# Shaping a nanobody against an anti-sigma factor antagonist

Our starting design is a 123-residue nanobody that rests against an anti-sigma factor antagonist from Erythrobacter, using all three CDR loops and part of its framework. The structures are computed, not measured, and every effect on binding is a prediction drawn from them.

Target sequence: MTGAELDWKTEERGSALIIAPSGRVDESTADNFKTNLIEHVKAAPANAVIDLAGIDYMSSRGLRALTLAQRAGQETDTTIVLARPNETMREILAISRYDMVFRVADTIEDAIGH

Starting nanobody: EVQLLESGGGEVQPGGSLRLSCAASGFTFSLSSMSWYRQAPGKQREWVSTINAGGSTHYAESVKGRFTISRDNAKNTLYLQMSSLRAEDTAVYYCAKPDKDVGRRSAGIEYYWGQGTLVTVKP

Predicted complex (target, then binder):
């Protein structure tokens, strides 16, 4: 029946946890996106890089999950950087003005802070 | 104004121990993640360890089991207990605090840095 989940990969790189979900964040996957994102952000050393390269689309519920993850990171003083949005995601972030709320990097290396 | 001041560096023989300290001011220390980085001559600065505001600790693979990060929130002080020191641990060690200000110029994670304290492990 339900089982709409995103695929999740993580990698520690220095003080950052790279969090790489894959798929489409819509009504059916938004709860999975929120719950897993918050869990990974809380597990990050000092920084969480959310790698959007595998994200095709993000609904308003997905954008709210980013805000909730940012709030959850405040408990551990975890900084969130968004990385590698495709053109669709870049437009979504710009229209929603989330590119003014989050740092957005074109590469993982830039997100970590070369 | 954020200030970070490292101390405790020095010369040590291989297998020896040192404890580094970082005195912090200008921010609410207990609410901040704190990190140690190091830079050997001619190399890029590399991450050593982080203790988050919740007290969870994380270590670079090269120092796991030998280094222990800790904090004393009452004294606004970050520590790095180093043991089983090796020649490759020779570096200037830096205390670091994440810069949480979102600026238009920065896409990545930025830090406030101390001036560093030199650790030399003699061959």
């Amino acid at each position: 029946m339900t089982g709409a989940e995103l695929d999740w990969k993580t990698e520690e790189r220095g003080s950052a946890l790279i969090i790489a979900p894959s798929g489409r964040v819509d009504e059916s996957t938004a709860d999975n996106f929120k719950t897993n994102l918050i869990e990974h952000v809380k597990a990050a050393p000092a920084n969480a890089v959310i790698d959007l390269a595998g994200i095709d689309y993000m609904s308003s519920r997905g954008l709210r999950a980013l805000t909730l993850a940012q709030r959850a990171g405040q408990e551990t003083d975890t900084t969130i950087v968004l990385a590698r949005p495709n053109e669709t995601m870049r437009e979504i972030l710009a229209i929603s003005r989330y590119d003014m709320v989050f740092r957005v990097a074109d590469t993982i290396e830039d997100a970590i802070g070369h | 104004e954020v200030q970070l001041l490292e101390s405790g560096g020095g010369e040590v023989q291989p297998g020896g121990s040192l404890r580094l300290s970082c005195a912090a001011s200008g921010f609410t220390f207990s609410l901040s993640s704190m990190s140690w980085y190091r830079q050997a001559p001619g190399k890029q600065r590399e991450w050593v360890s982080t203790i988050n505001a919740g007290g969870s600790t994380h270590y670079a693979e090269s120092v796991k089991g030998r280094f222990t990060i800790s904090r004393d929130n009452a004294k606004n002080t970050l520590y790095l207990q180093m043991s089983s020191l090796r020649a490759e641990d020779t570096a200037v060690y830096y205390c670091a605090k994440p810069d949480k200000d979102v600026g238009r110029r920065s896409a990545g994670i930025e830090y406030y840095w101390g001036q560093g304290t030199l650790v030399t492990v003699k061959p």

Residues are numbered sequentially along each chain, not by an antibody scheme. In the binder's CDR1, Ser32 and Ser33 hydrogen-bond to target Asp77. CDR2 lies against target Thr76, at the end of a helix, and the loop residues Pro45 and Ala46. Framework residues Tyr37 and Trp47 meet the target loop around Ser15.

CDR3 forms backbone hydrogen bonds to target Arg103. Its Lys100 makes a salt bridge with target Asp77, its Ile109 nestles against target Asn47, Val81 and Ile112, and its Tyr111 hydrogen-bonds to target Ser15 and Asn47.

Every change is in the binder. Each candidate is built from, and compared with, the best design so far, which we call the template.

## 1. Ser56Ala + His58Phe

Predicted affinity following Ser56Ala + His58Phe turns out higher. In CDR2, position 56 has no lasting target contact as either residue. His58 rests on target Pro45, while Phe58 covers Ala44 too. A nonpolar ring plausibly suits this nonpolar patch, though neither change is tested alone. Both enter the template.

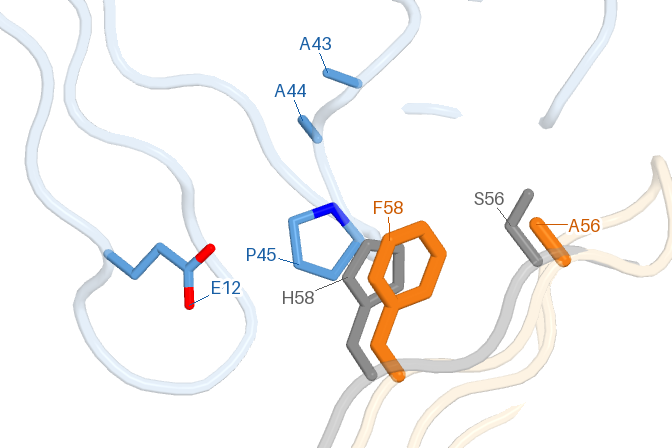
Ser56Ala + His58Phe with target Glu12, Ala43, Ala44 and Pro45, showing old side chains in gray, new ones in orange and target residues in blue. The close-ups each come from a single predicted structure, whose polar contacts are dashed; a bond that most other predictions lack is treated as absent in the text.

## 2. Ser35Asp + Ser106Arg

The computed effect of Ser35Asp + Ser106Arg on binding is strongly unfavorable. In the template, Ser35 of CDR1 grazes target Ala46 and Ser106 of CDR3 grazes target Arg103. The candidate cannot be placed reliably, so we can only suspect that an acid beside alanine, or one arginine beside another, is costly.

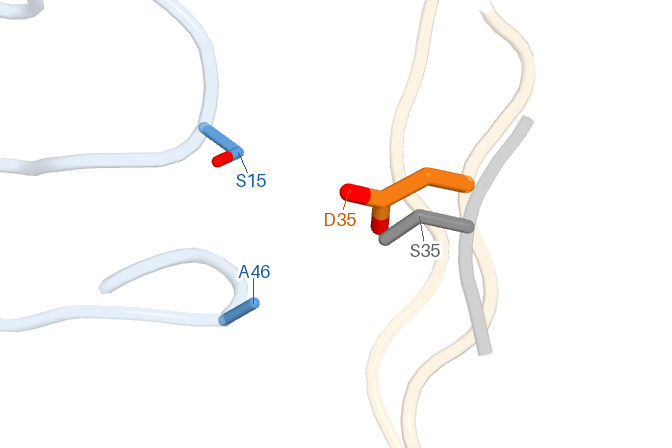
Ser35Asp with target Ser15 and Ala46.

## 3. Ser106Tyr

With Ser106Tyr, the binder is predicted to grip the target far worse. Tyrosine, like serine, only brushes target Arg103. Elsewhere, binder Asp99 loses its backbone hydrogen bond to that arginine, and binder Ile109 loses its backbone bond to target Ala111 and its contact with Ile112. The larger ring may unsettle CDR3, despite new contacts from binder Thr50, Phe58 and Lys100.

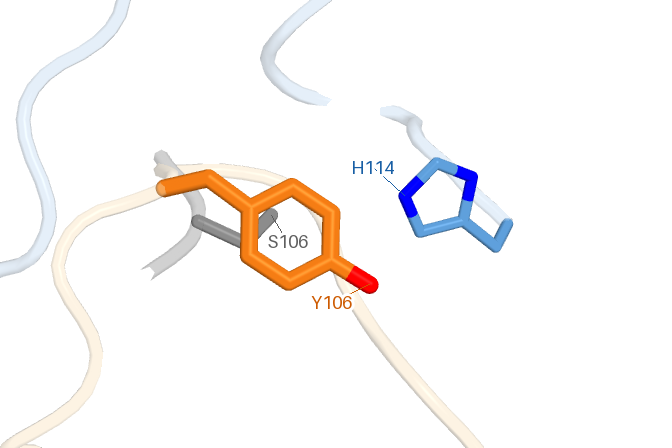
Ser106Tyr with target His114.

## 4. Asn52Ile + Lys100Pro

Consider Asn52Ile + Lys100Pro. Relative to the template, modelled affinity is sharply lowered, and no dependable binding arrangement emerges. In the template, Asn52 leans on target Thr76, while Lys100 pairs with target Asp77, touches Thr79 and bonds through its backbone to Arg103. Proline removes the charge and restricts the backbone, a plausible cost, but the branched isoleucine may contribute too.

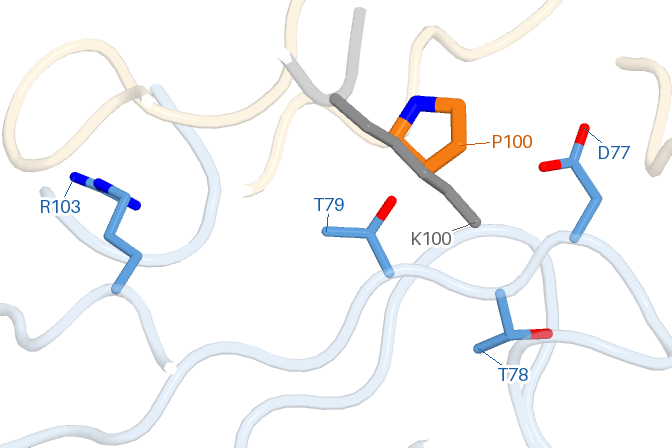
Lys100Pro with target Asp77, Thr78, Thr79 and Arg103.

## 5. Asn52Gly + Asp101Asn

Expected affinity following Asn52Gly + Asp101Asn turns out much lower. Glycine deletes the side chain that rests on target Thr76, and asparagine neutralizes an acid at the edge of target Arg103. Either loss could matter, but the candidate's position is too uncertain to read new contacts.

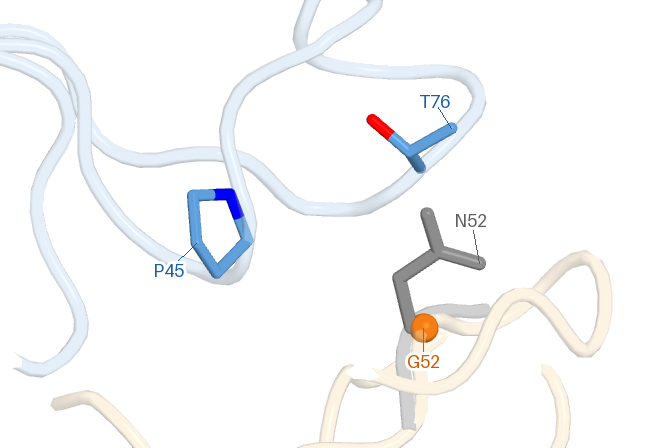
Asn52Gly, laid onto the earlier design's pose, with target Pro45 and Thr76.

## 6. Asp99Asn

For Asp99Asn, the predicted effect on binding is strongly unfavorable. This CDR3 residue keeps its backbone hydrogen bond to target Arg103, so the contacts do not explain the result. The negative charge may help attract the arginine or organize the binder's own loop.

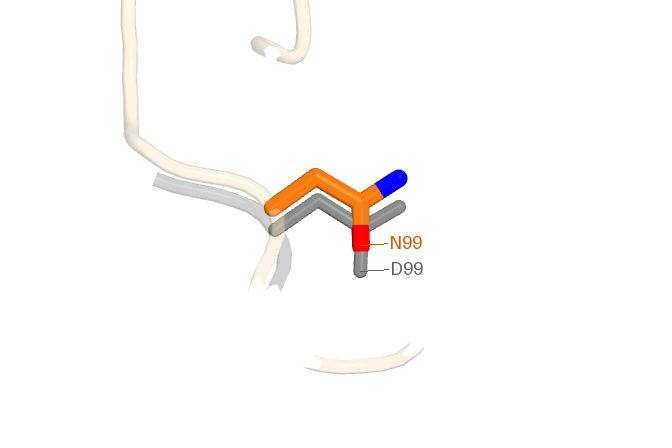
Asp99Asn in the binder, with no target residue close enough to draw.

## 7. Asn52Asp + Tyr111Asp

With Asn52Asp + Tyr111Asp, the modelled grip is far weaker, and the binder finds no convincing placement. One new acid replaces the neutral contact with target Thr76. The other is probably too short to reproduce tyrosine's hydrogen bonds to target Ser15 and Asn47. This candidate cannot separate the two effects.

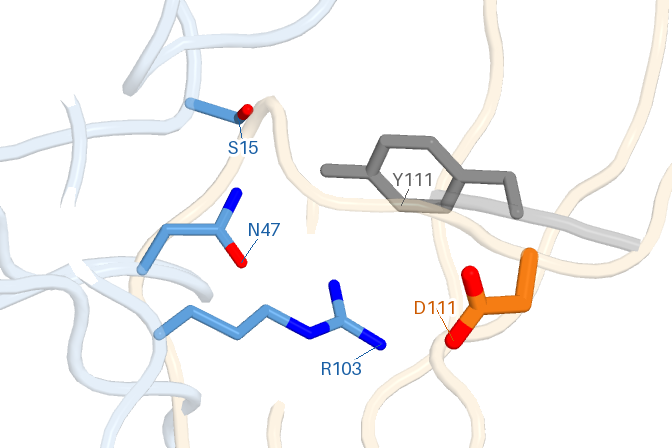
Tyr111Asp, laid onto the earlier design's pose, with target Ser15, Asn47 and Arg103.

## 8. Asp101Ala + Val102Tyr

Consider Asp101Ala + Val102Tyr. Predicted affinity is greatly lowered. Both original CDR3 residues skim target Arg103; Ala101 still does, but Tyr102 has no stable partner. Binder Thr50 gains contact with target Pro45, and binder Gly108 a backbone bond to target Asp110, so contacts explain little. Losing an acid near the arginine is again a possible cause.

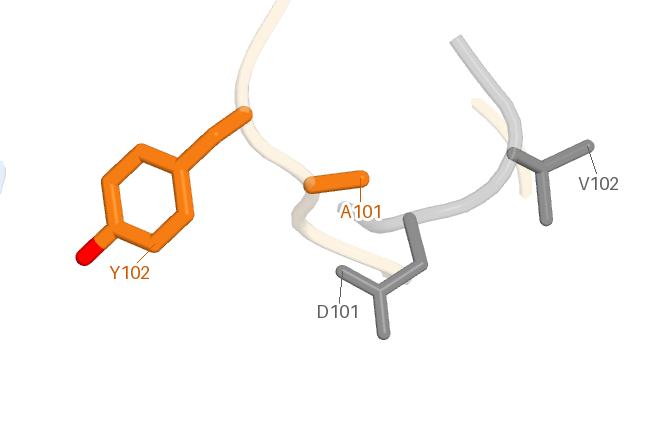
Asp101Ala + Val102Tyr, with the old binder laid onto the new pose and no target residue close enough to draw.

## 9. Glu110Ile

Computed affinity following Glu110Ile turns out much lower. The CDR3 glutamate scarcely meets target Arg103, whereas isoleucine presses against it. Closer packing apparently cannot replace what the acid supplies, perhaps electrostatic attraction, which needs no direct contact.

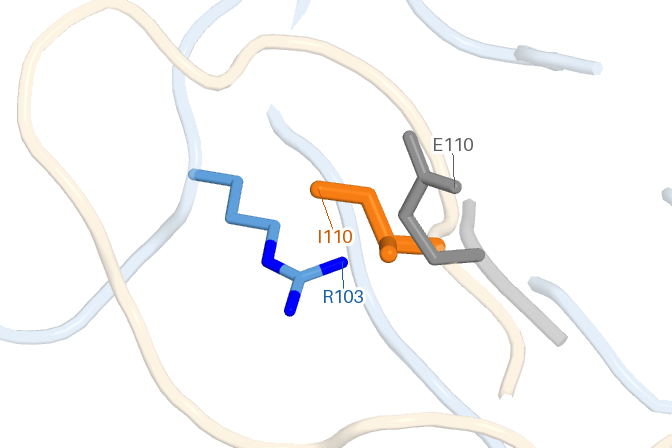
Glu110Ile with target Arg103.

## 10. Lys100Arg + Gly108Tyr

The modelled effect of Lys100Arg + Gly108Tyr on binding is strongly unfavorable. Arg100 keeps the salt bridge to target Asp77 and adds hydrogen bonds around Ala46, Asn47 and Thr79, while Tyr108 lies against target Asp110 and Gly113. However, binder Asp99 and Ile109 lose their backbone bonds to the target, and binder Thr50 leaves target Ala46. The added bulk may shift CDR3.

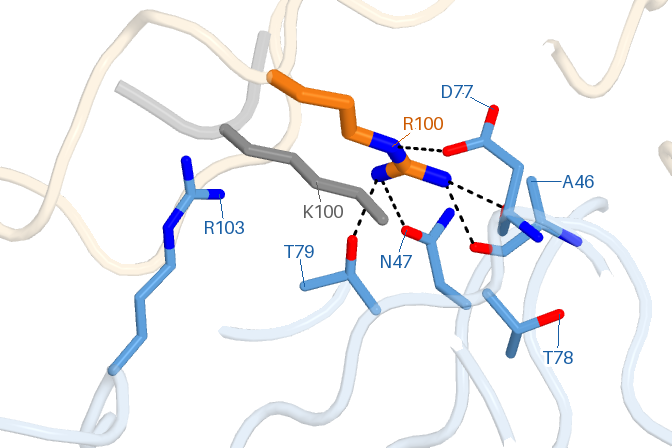
Lys100Arg with target Ala46, Asn47, Asp77, Thr78, Thr79 and Arg103.

## 11. Gly54Leu

With Gly54Leu, the binder is expected to grip the target better. The CDR2 glycine hardly reaches target Glu75 and Thr76, whereas leucine settles against both. It probably covers the nonpolar parts of this helix end, such as glutamate's methylenes and threonine's methyl group. Leu54 joins the template.

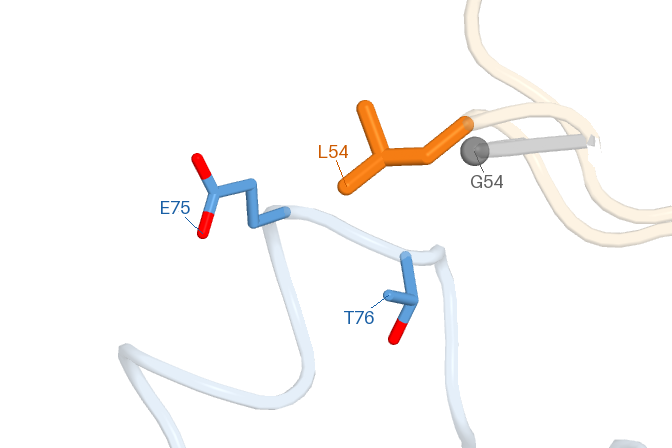
Gly54Leu with target Glu75 and Thr76.

## 12. Thr50Ile + Ser106Thr

Consider Thr50Ile + Ser106Thr. Against the updated template, predicted affinity falls steeply, and the complex has no trustworthy geometry. Beforehand, Thr50 of CDR2 sits on target Ala46 and Ser106 just reaches target Arg103. Isoleucine may crowd the first site, or threonine may alter CDR3; the cause is unresolved.

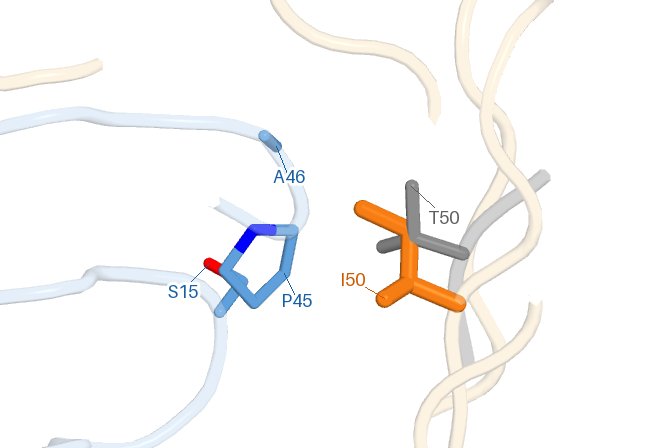
Thr50Ile with target Ser15, Pro45 and Ala46.

## 13. Ser32His

Modelled affinity following Ser32His turns out lower. In the current template, this CDR1 serine has only marginal contact with target Asp77. Histidine both hydrogen-bonds to the aspartate and lies against it, so the contacts do not account for the decline.

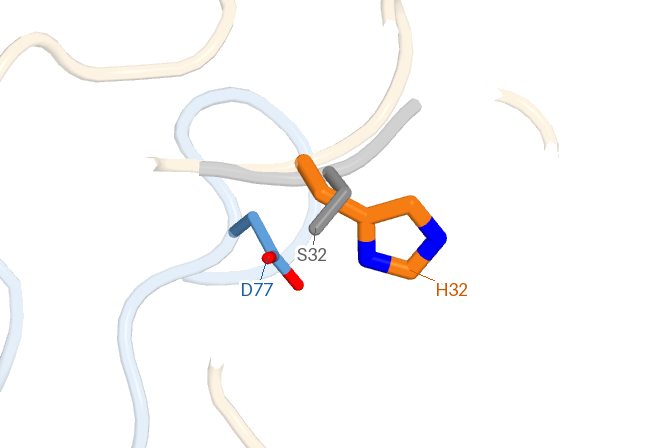
Ser32His with target Asp77.

## 14. Val102Tyr + Gly108Tyr

For Val102Tyr + Gly108Tyr, the expected effect on binding is strongly unfavorable. Tyr102 gives up valine's faint contact with target Arg103. Tyr108 hydrogen-bonds to target Asp110 and also covers Gly113 and His114, but loses glycine's backbone bond to Arg103. Binder Ile109 loses its bond to target Ala111, again suggesting a displaced loop.

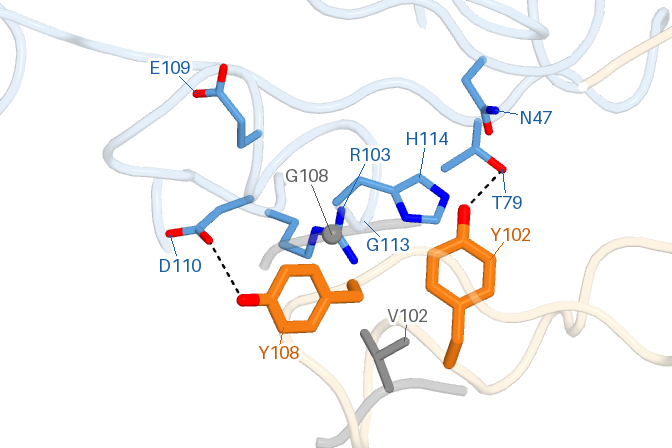
Val102Tyr + Gly108Tyr with target Asn47, Thr79, Arg103, Glu109, Asp110, Gly113 and His114.

## 15. Val102Ala + Ile109Met

With Val102Ala + Ile109Met, the predicted grip is weaker. Ala102 has no consistent target contact. Met109 stays on target Asn47 but trades Ile112 for Thr79, and its backbone bond moves from target Ala111 to His114. Flexible methionine may fit less snugly than isoleucine, although the alanine could also be responsible.

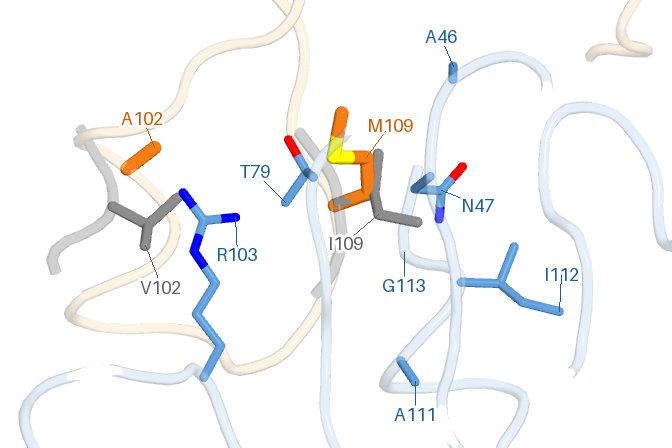
Val102Ala + Ile109Met with target residues including Asn47, Thr79, Arg103, Ala111 and Ile112.

## 16. Tyr111Asp

Consider Tyr111Asp alone. Computed affinity is drastically lowered, and the binder has no reliable position on the target. The change is therefore damaging even without Asn52Asp. We infer that tyrosine's reach toward target Ser15 and Asn47 matters, or that a charge is poorly tolerated there.

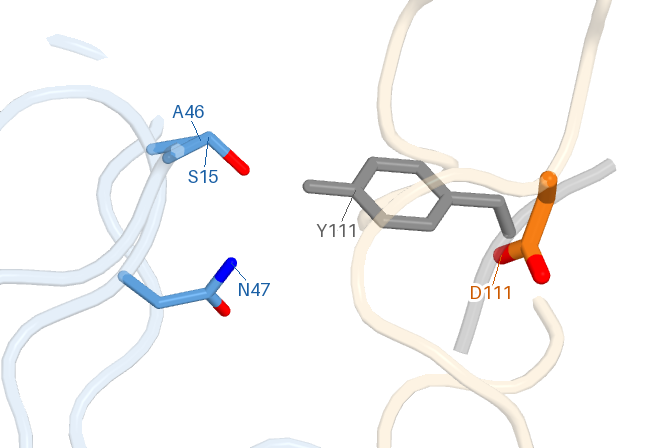
Tyr111Asp with target Ser15, Ala46 and Asn47.

## 17. Leu54Asn + Asp99Trp

Predicted affinity following Leu54Asn + Asp99Trp turns out much lower. A polar residue replaces the leucine on target Glu75 and Thr76, and a bulky ring replaces the acid whose backbone bonds to target Arg103. No credible complex shows the new contacts, but earlier candidates make both changes suspect.

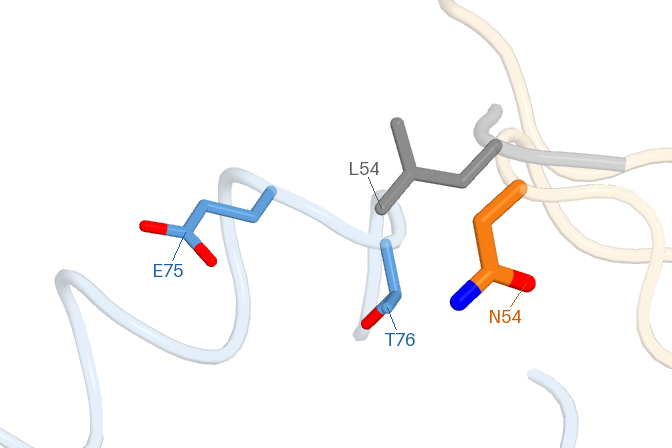
Leu54Asn with target Glu75 and Thr76.

## 18. Gly108Ile

The computed effect of Gly108Ile on binding is unfavorable. Glycine's backbone bond to target Arg103 gives way to glancing contacts with Arg103, Asp110 and Gly113. Binder Asp99 and Ile109 also lose their backbone bonds, and binder Thr50 leaves target Ala46. Glycine's small size or backbone freedom probably helps seat CDR3.

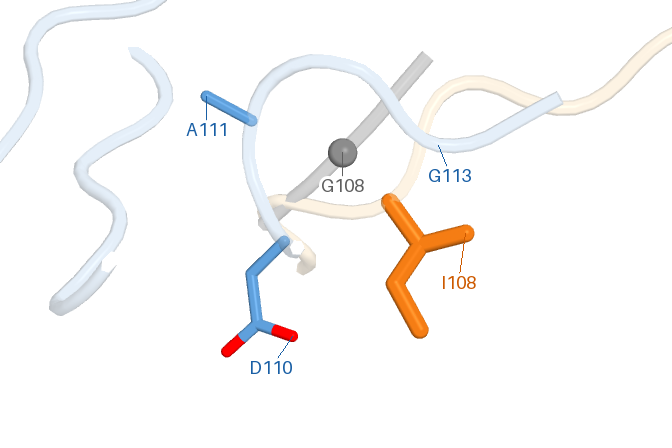
Gly108Ile with target Asp110, Ala111 and Gly113.

## 19. Pro98Glu + Ser106Tyr

With Pro98Glu + Ser106Tyr, the binder is predicted to grip the target better, and both changes are kept. Pro98 in CDR3 only grazes target Asp77 and Thr79. Glu98 hydrogen-bonds to target Asn47 and Thr79, rests on the latter and forms a salt bridge with Arg103. Tyr106, like serine, merely brushes that arginine.

Binder Asp99 and Ile109 lose the same backbone bonds as in candidate 3, so those bonds are not indispensable. Since Ser106Tyr alone fares far worse on an earlier template, the glutamate is the likely source of the gain, though it is never tested by itself.

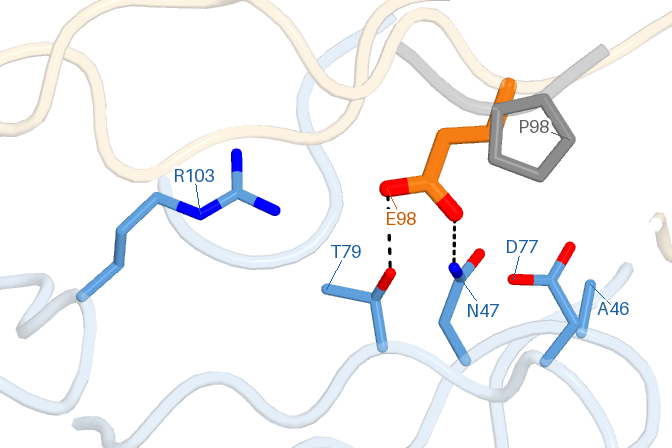
Pro98Glu with target Ala46, Asn47, Asp77, Thr79 and Arg103.

## What this target wants from a binder

The best design is candidate 19, carrying Gly54Leu + Ser56Ala + His58Phe + Pro98Glu + Ser106Tyr. Its predicted binding is far better than the starting design's, with moderate confidence in the modelled interface.

Final nanobody: EVQLLESGGGEVQPGGSLRLSCAASGFTFSLSSMSWYRQAPGKQREWVSTINALGATFYAESVKGRFTISRDNAKNTLYLQMSSLRAEDTAVYYCAKEDKDVGRRYAGIEYYWGQGTLVTVKP

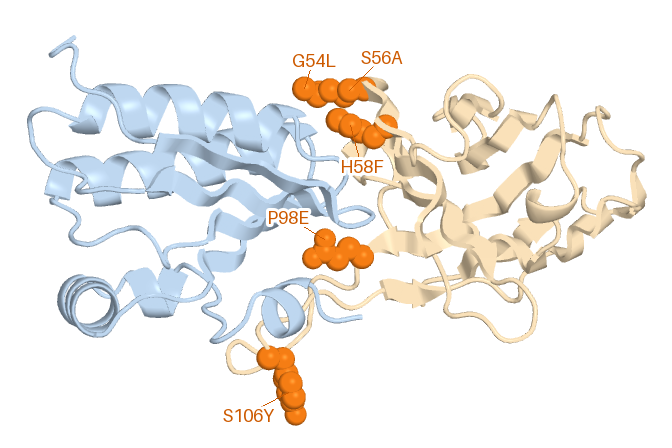
The whole final complex, with the target in pale blue, the binder in pale orange and side chains that differ from the start as orange spheres.

In CDR2, the predictions favor nonpolar cover: leucine at 54 over target Glu75 and Thr76, and probably phenylalanine at 58 over target Ala43 to Pro45. They also support keeping binder Thr50 and Asn52, though these are changed only in pairs. Binder Ser33 continues to hold target Thr76 and Asp77, and framework Tyr37 and Trp47 the loop at target Ser15.

In CDR3, they favor complementary charges, with Glu98 facing target Arg103 and Lys100 facing target Asp77. They also favor a compact Gly108, a branched nonpolar Ile109 against the target's strands, and a Tyr111 long enough to reach target Ser15 and Asn47. Binder Ala56 and Tyr106 come along without evidence of a benefit of their own.

The predictions argue against removing the binder's acids at 99, 110 and possibly 101, adding bulk at 32 or 108, or placing aspartate at 111. Extra contacts alone are a poor guide here: several candidates gain them and are still predicted to bind worse.